Editing a nanobody against a DUF91 domain protein

The surface covered in this study was a largely helical face of a DUF91 domain-containing protein from a Thermoprotei archaeon, together with neighbouring loops and a short stretch of strand. It mixed charged side chains, many of them basic, with small hydrophobic patches. The binder was a 126-residue nanobody. All structures and binding outcomes described here were computed, not measured.

Target sequence: MYHGLKGSKVEVDVIIREGEVVAIEAESYAEEEDVDALALKTRYLERILGKRVAKAYIVAVNISKEALKRAKELGIEAISGNTVG

Starting nanobody: QVQLVESGGGLVQAGGSLRLSCAASGRGFLIMDVGWFRQAQGKEREFVATIRRSLGITYYTNSVKGRFTISRDDATNTVYLQMNSLKPEDTAIYYCAATTNIRITDATKEEDYKYWGQGTQVTVSS

Folding the sequences together gives this model.
Amino acid sequence: MYHGLKGSKVEVDVIIREGEVVAIEAESYAEEEDVDALALKTRYLERILGKRVAKAYIVAVNISKEALKRAKELGIEAISGNTVG
Amino acid sequence: QVQLVESGGGLVQAGGSLRLSCAASGRGFLIMDVGWFRQAQGKEREFVATIRRSLGITYYTNSVKGRFTISRDDATNTVYLQMNSLKPEDTAIYYCAATTNIRITDATKEEDYKYWGQGTQVTVSS
Repeated sequence: MYHGLKGSKVEVDVIIREGEVVAIEAESYAEEEDVDALALKTRYLERILGKRVAKAYIVAVNISKEALKRAKELGIEAISGNTVG
Repeated sequence: QVQLVESGGGLVQAGGSLRLSCAASGRGFLIMDVGWFRQAQGKEREFVATIRRSLGITYYTNSVKGRFTISRDDATNTVYLQMNSLKPEDTAIYYCAATTNIRITDATKEEDYKYWGQGTQVTVSS
């Protein structure tokens, strides 16, 4: 099931798979603040759905070193073509 | 970086109540799971209670269920532990702990928490 989350100025894709909620955000260039925003969106998503977000992914063509480090700190999985910085 | 400061500890008679506060500063309070741990003299630190970031789900160690209540105030970045019907066995240093890792499933283990306060003493006299 796919949902766009509204409540900030950024949207996130949602997949429900085997009873687990997975949040996915795609960016051309991911910075640290994009990772922080995704983490916050998972909180809003949990409140809307009444379920824990089991996983969150940030998918980017380019990701900064700071964003990659922050994703690891927040338990967000980063998938990118390039790490820059 | 996250900093946690506990307050509200003290000396209380058995059967009494205390309210502990944990003020969080730094980034990410809204995504934090926050818990309380305690360490009695000569013992290992043990889990007391946790409150999850978004759904208000709480967990308690068995010895405090029905007596302690954890709550959070997102407007003031503060977590509370209301301790009622206190017993001498509750005497300990109480630590606030937090994690921003969204993958933590139950948040009841010491290893789940990255950020720790310095602790506040609770002493329950008979």

Numbering is sequential along each chain and follows no antibody scheme. At the start, the binder's CDR1 loop lay across target A39, L40 and R43, CDR2 ran from target T42 to R52, and CDR3 reached target R52, L74 and G75. In each round, a script edited the best design so far, called the parent sequence. Residues belong to the binder unless marked as the target's.

1. When I102L/I104V was introduced into CDR3, predicted binding improved. L102 kept the main-chain hydrogen bond to target L74 and settled against target V53, K55 and A56. Positions 102 and 104 both gave up backbone hydrogen bonds to target R52, leaving V104 without a steady partner, and R53 lost some contact with target A39 and T42. Leucine branches farther from the backbone than isoleucine and may have fitted better, though neither edit was tested alone. The variant became the parent sequence.

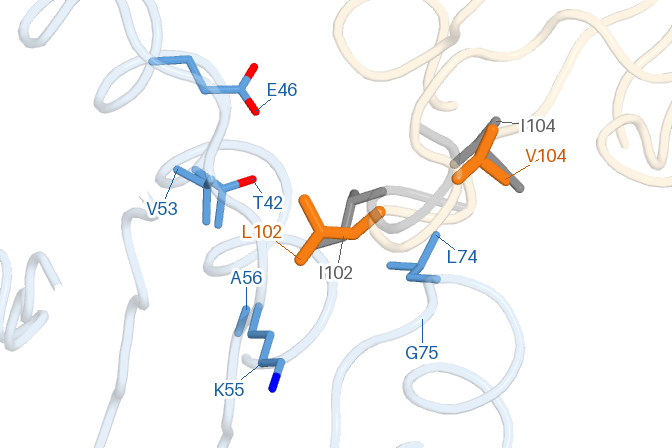
I102L/I104V near target V53, K55, A56 and L74, with old side chains in gray, new ones in orange and target residues in blue. Only one of the repeated predictions is pictured each time, with dashes for its possible hydrogen bonds; a bond that most other predictions lack is treated as absent in the text.

2. The model suggested that R53K, in CDR2, left affinity far lower than before. Arginine had hydrogen-bonded to target T42, rested on target R43 and formed a salt bridge with target E46. Lysine held none of these, and target R43 traded L30 and D74 for I31 and D33. Keeping the charge was apparently not enough to replace arginine's longer reach and flat hydrogen-bonding tip. The edit was dropped.

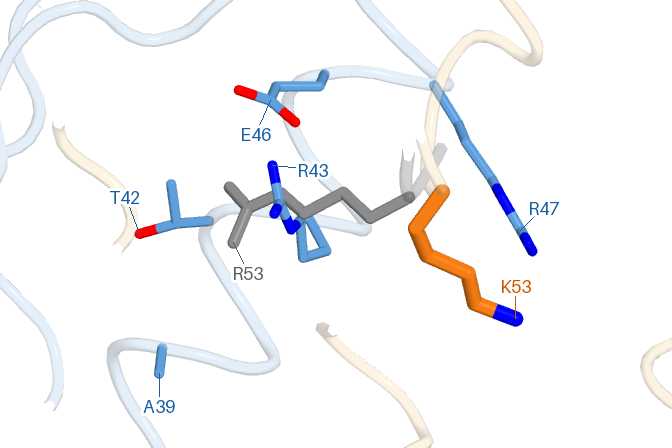
R53K beside target T42, R43 and E46.

3. With T100I/T105G in CDR3, binding was expected to decrease sharply relative to the parent sequence. I100 pressed against target E73 and L74, which threonine had only brushed, and G105 newly grazed target R52. However, R53 lost its hydrogen bond to target T42, L55 left target K51, and L102 exchanged target V53 for A39. The extra bulk or glycine's flexibility may have unsettled the loops. Neither edit was kept.

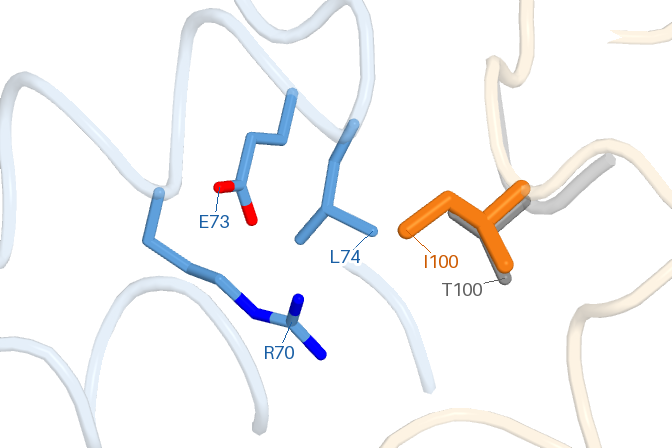
T100I beside target R70, E73 and L74.

4. T105P was a predicted loss for binding. Neither residue at this CDR3 position held steady contact with the target. K114 gained a salt bridge to target E73, but I31 came off target L40 and L102 off target V53. Proline restricts the backbone, so the cost plausibly came through loop shape. T105 stayed.

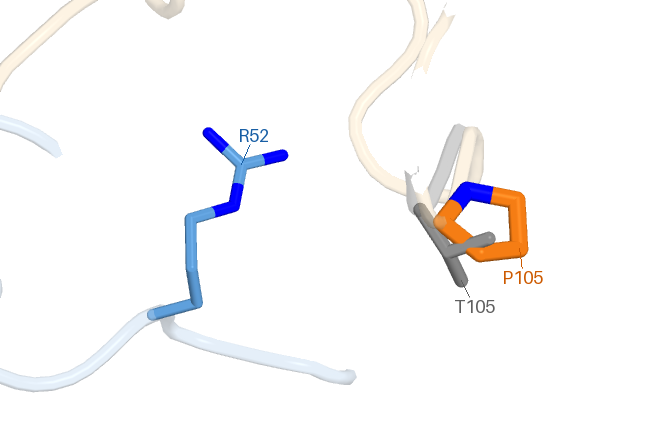
T105P near target R52.

5. Of the parent sequence and its R52F variant, the parent was predicted to bind far better. The binder's R52, in CDR2, sat near the target's own R52, so removing a like charge might have seemed helpful. Yet the variant could not be placed reliably on the target. The contacts did not explain this, and the arginine was retained.

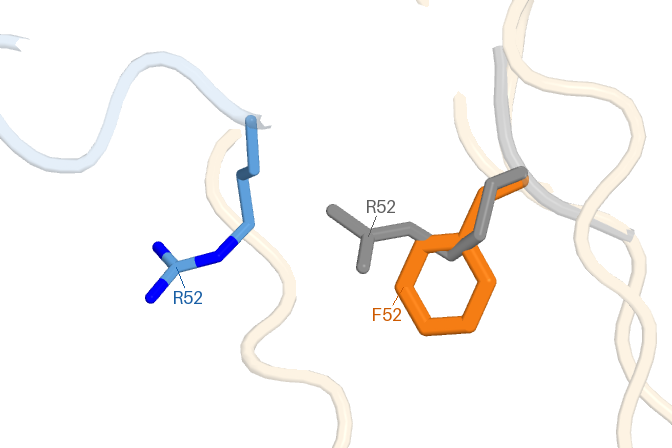
R52F near target R52, with the variant laid onto the earlier design's pose.

6. When R53I/L55R/R103L was introduced, predicted binding declined steeply. The edits removed R53's bonds to target T42 and E46, put a positive charge where L55 had lain on target G50 and K51, and replaced the CDR3 arginine resting on target G75. No dependable pose emerged. Repulsion between R55 and the basic target loop was one possible cause, but the edits could not be separated. All were discarded.

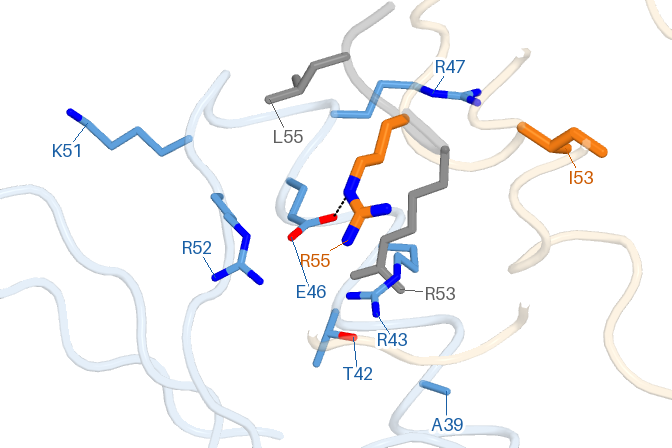
R53I and L55R near target T42, R43, E46, K51 and R52.

7. The model suggested that T105V left affinity about where it was. Valine has nearly threonine's shape without the hydroxyl, and neither made steady contact with the target. The hydroxyl therefore seemed dispensable in this design. With no clear gain, the parent sequence stood.

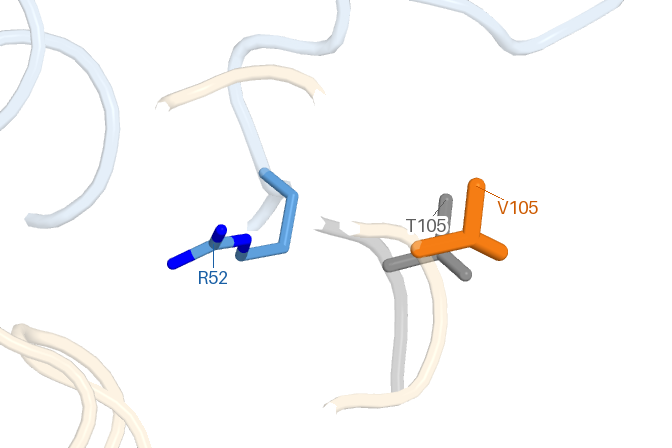
T105V near target R52.

8. For N101K/L102S/K114R, all in CDR3, binding was expected to fall far below that of the parent sequence. N101 had only skimmed target E73, L74 and G75, and K114 had skimmed target E73, whereas L102 had sat against target V53, K55 and A56. The variant's placement was too uncertain to read. Shrinking that leucine to a polar serine was the likeliest cause, though it was not isolated. The set was rejected.

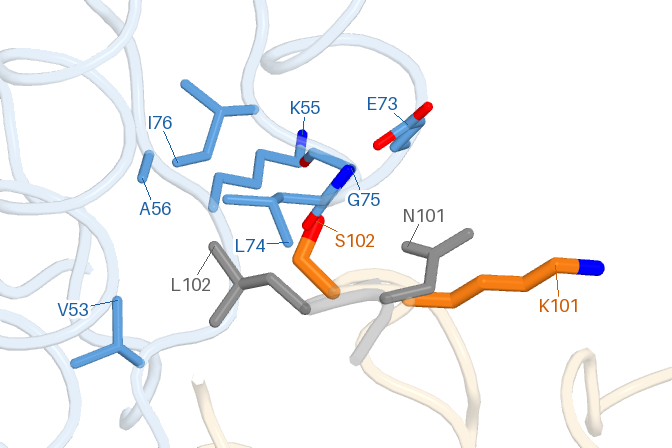
N101K and L102S near target V53, K55, A56 and L74, with the variant laid onto the earlier design's pose.

9. L30F/S54T was a large predicted loss for binding. L30, in CDR1, had lain on target L40 and R43. S54, in CDR2, had nestled against target R43, E46 and R47, hydrogen-bonding to E46 and, through its backbone, to R47. Both replacements were bulkier and may have crowded the helix, but the model found no trustworthy arrangement to confirm it. Neither was carried forward.

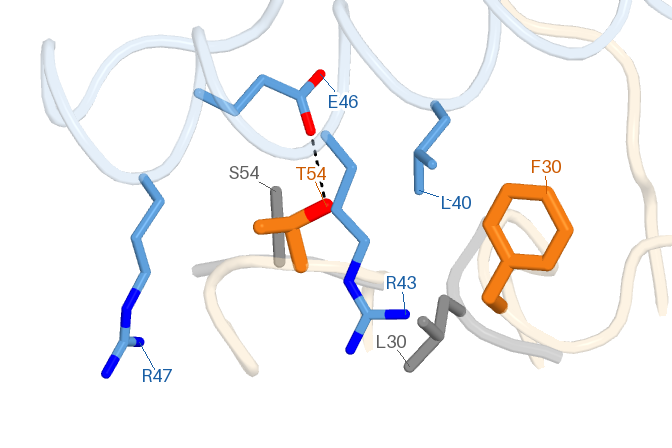
L30F/S54T against target L40, R43, E46 and R47.

10. Between the parent sequence and R53K/L55Q, the better predicted binder was the parent, by a wide margin. These CDR2 edits replaced the arginine bonded to target T42 and E46 and the leucine covering target G50 and K51, and no convincing complex resulted. R53K had already been costly alone, so little could be learned about the polar glutamine. Both were set aside.

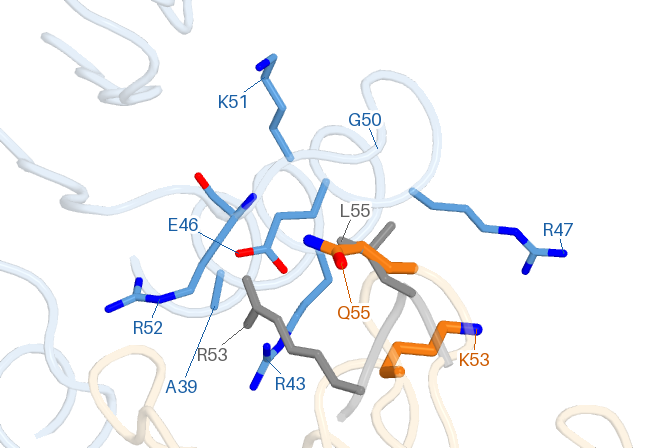
R53K/L55Q near target R43, E46, G50 and K51.

11. When R52N/N101Y/R103N was introduced, computed binding declined heavily. N52 escaped the like-charge pairing but only grazed target R52. In CDR3, Y101 kept just a light touch on target L74, and N103 lost its hold on target G75. R53 gained a backbone hydrogen bond to target R43. As in round 5, removing the binder's R52 brought no evident benefit, although the other edits clouded the comparison. The parent sequence was unchanged.

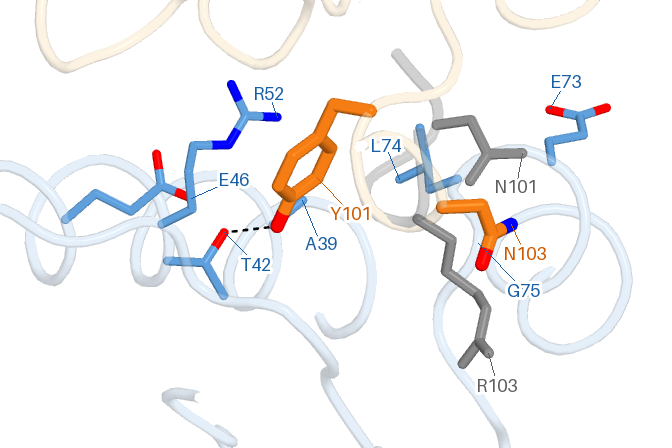
N101Y and R103N near target E73, L74 and G75.

12. The model suggested that R53V left affinity higher than before. Valine surrendered arginine's contacts with target T42, R43 and E46, and its backbone hydrogen-bonded to target R47. L30 spread onto target Y44 and R47, and I31 took over its backbone bond to target R43. Salt bridges from R27 to target E32 and from D74 to target R43 disappeared. A compact, neutral side chain may have let the loops reseat on the helix, whereas lysine had lost arginine's bonds while staying long and charged. This variant became the parent sequence.

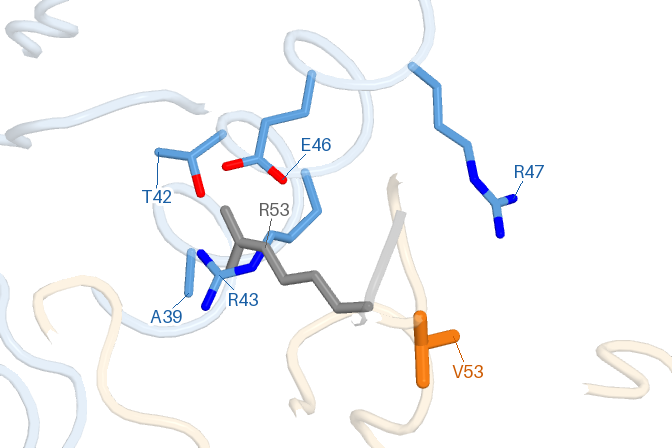
R53V beside target T42, R43, E46 and R47.

13. With L55E, binding was expected to drop far below that of the new parent sequence. Leucine had covered target E46, G50, K51 and R52, but glutamate lay against target R47 instead, with no salt bridge. L30 lost target R47, and L102 moved from target K55 and A56 to T42 and I76. Despite its basic residues, this patch seemed to favor a nonpolar partner, and target E46 may have repelled the acid. L55 stayed.

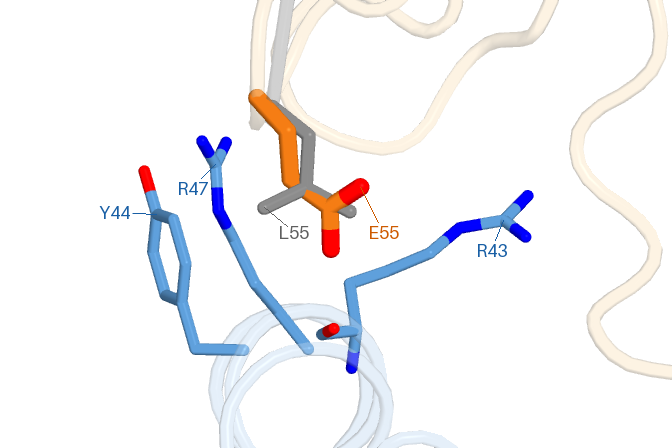
L55E near target R43, Y44 and R47, with the old binder laid onto the new pose.

14. V53E was a large loss for predicted binding. The backbone hydrogen bond to target R47 faded to a glancing contact, and L30 came away from target R43, Y44 and R47, although R27 regained its salt bridge to target E32. Like lysine, glutamate was long and charged without reproducing arginine's bonds, which may explain why both fared poorly. Valine was retained.

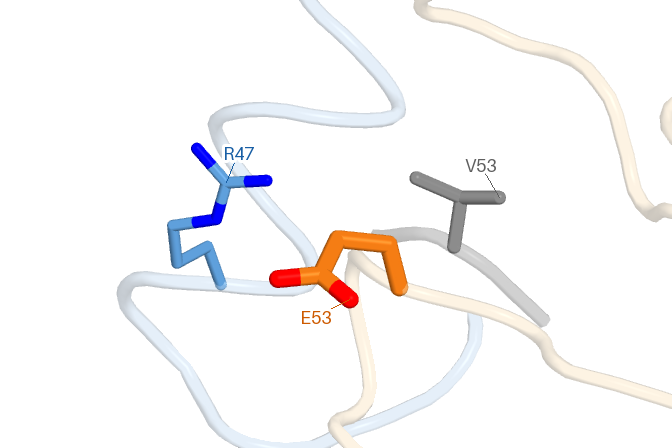
V53E beside target R47.

15. Of the parent sequence and S54N/R103T/K114I, the parent was the far stronger predicted binder. N54 hydrogen-bonded to the backbone of target R43 but lost serine's bonds to target E46 and R47. T103 still touched target G75, without arginine's hydrogen bond there or its salt bridge to target E77, and I114 lost the bridge to target E73. L30 and V53 also let go of target R47. The larger residue at 54 may have pushed the loops off the helix, though it was not tested alone. Nothing was kept.

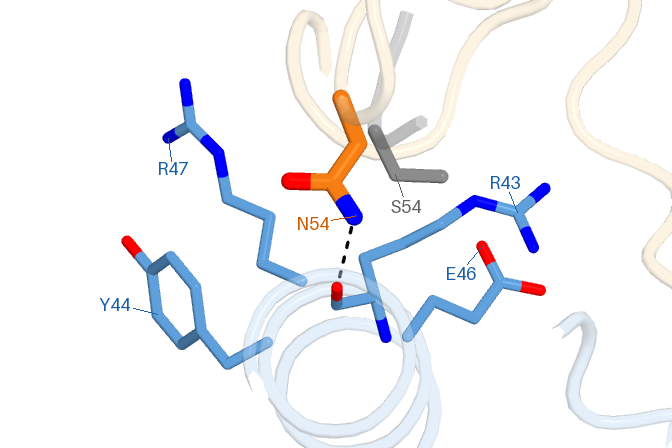
S54N against target R43, E46 and R47.

16. When L30Y/T105L was introduced, predicted binding declined. Y30 stayed on target L40, R43 and R47 and added a hydrogen bond to R47, but lost target Y44. L105 exchanged threonine's packing on target R52 for a backbone hydrogen bond, and L102 left target R43. The new bonds apparently did not repay the lost packing, and either edit could have been responsible. Both were dropped.

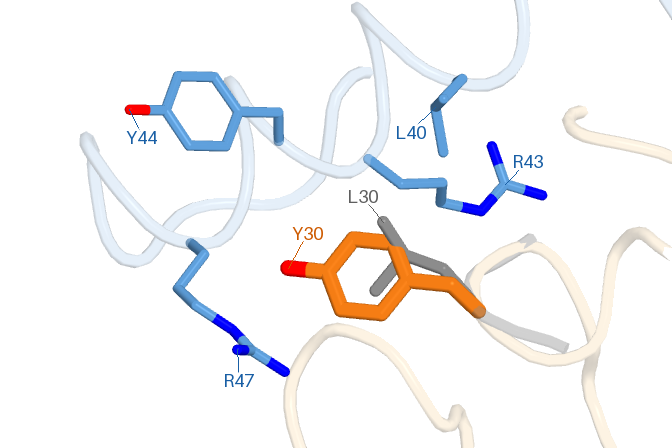
L30Y against target L40, R43, Y44 and R47.

17. The model suggested that S54R/L55S/R103S left affinity much lower than before, with the binder shifted on the target. R54 hydrogen-bonded to target Y44 instead of E46 and brought its charge near target R47. S55 traded leucine's broad patch for target R47, while S103 kept only the hydrogen bond to target G75. CDR1 gained some contacts, but L30 lost target R43, Y44 and R47. Swapping the small and hydrophobic CDR2 residues probably spoiled their fit, though no edit was isolated. The variant was discarded.

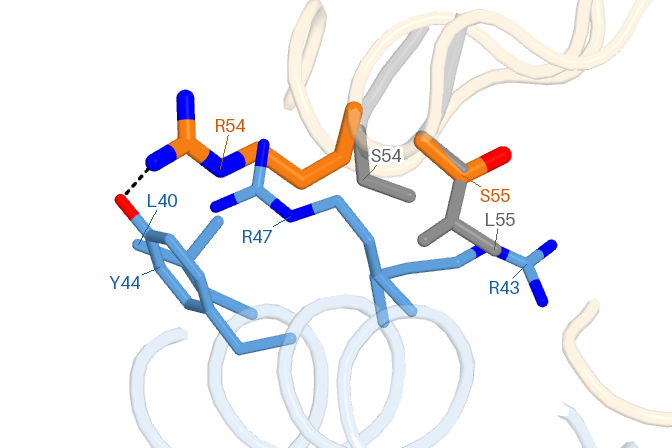
S54R and L55S near target R43, Y44 and R47, with the old binder laid onto the new pose.

18. With G28A/R103L/K114S, binding was expected to increase relative to the parent sequence. A28, in CDR1, brushed target L40, where glycine had made no steady contact. L103 still rested on target G75 but lost the hydrogen bond to it and the salt bridge to target E77. S114 gave up the bridge to target E73, and L30 left target R47. These contacts did not explain the gain. Alanine may have steadied CDR1, and exposed salt bridges often contribute little, but no single edit could be credited. The variant became the parent sequence.

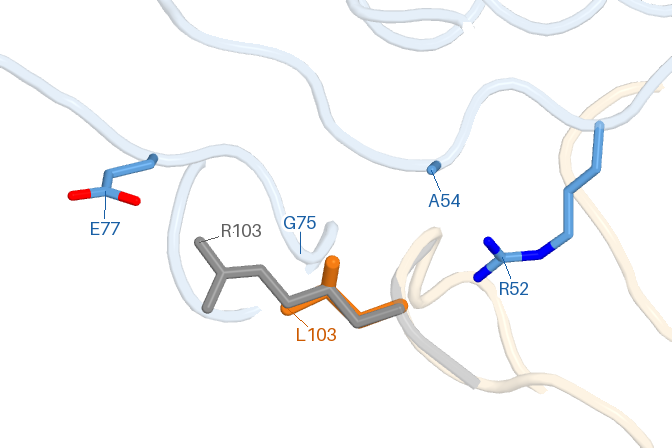
R103L near target G75 and E77.

19. L103W was a large predicted loss for binding. Tryptophan kept the contact with target G75, added a hydrogen bond to its backbone and reached target K55, while I31 lost target A39. The local contacts looked richer and so did not account for the result, although the bulky ring may have disturbed how the binder sat. L103 was retained.

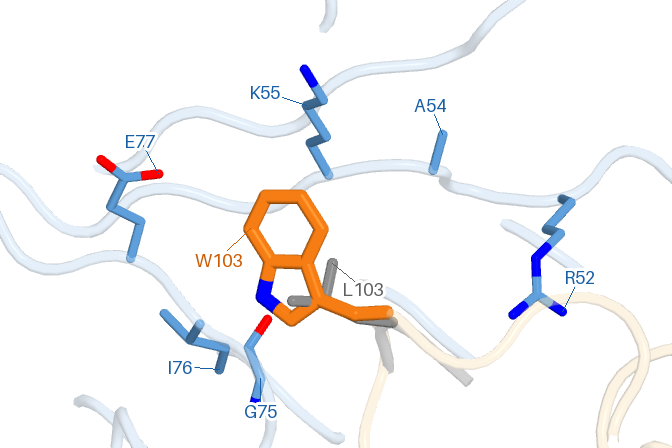
L103W beside target K55 and G75.

The best design overall came from round 18 and carried G28A/R53V/I102L/R103L/I104V/K114S. It was predicted to bind far better than the starting nanobody, with a confidently modelled interface.

Final nanobody: QVQLVESGGGLVQAGGSLRLSCAASGRAFLIMDVGWFRQAQGKEREFVATIRVSLGITYYTNSVKGRFTISRDDATNTVYLQMNSLKPEDTAIYYCAATTNLLVTDATKEEDYSYWGQGTQVTVSS

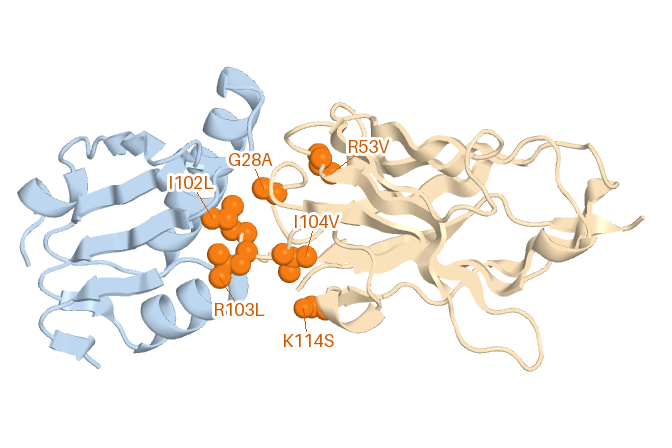
The whole final complex, with the target in pale blue, the binder in pale orange and side chains that differ from the start as orange spheres.

For this target, the predictions favored moderately sized aliphatic side chains arranged around a few hydrogen bonds. In CDR1, L30 and I31 together covered target A39, L40, R43 and Y44. In CDR2, the favored pattern was a compact valine at 53, a small serine at 54 bonded to target E46 and R47, and leucine at 55 across target E46 and G50 to R52. Arginine was best left at binder position 52, where it finally paired with target E46. In CDR3, L102 lay against target R43, K55 and A56 with a main-chain bond to target L74, and L103 rested on target G75. R27 and framework D74 added salt bridges to target D36 and R47, while those to target E73 and E77 appeared dispensable.

The predictions disfavored lysine or glutamate at 53, glutamate at 55, phenylalanine at 52, tryptophan at 103 and proline at 105. Larger residues at 30 or 54 and serine at 102 also fared poorly, though only in combination with other edits. Overall, preserving the fit of the loops against the helix was favored over adding bulk or simply matching the target's charges.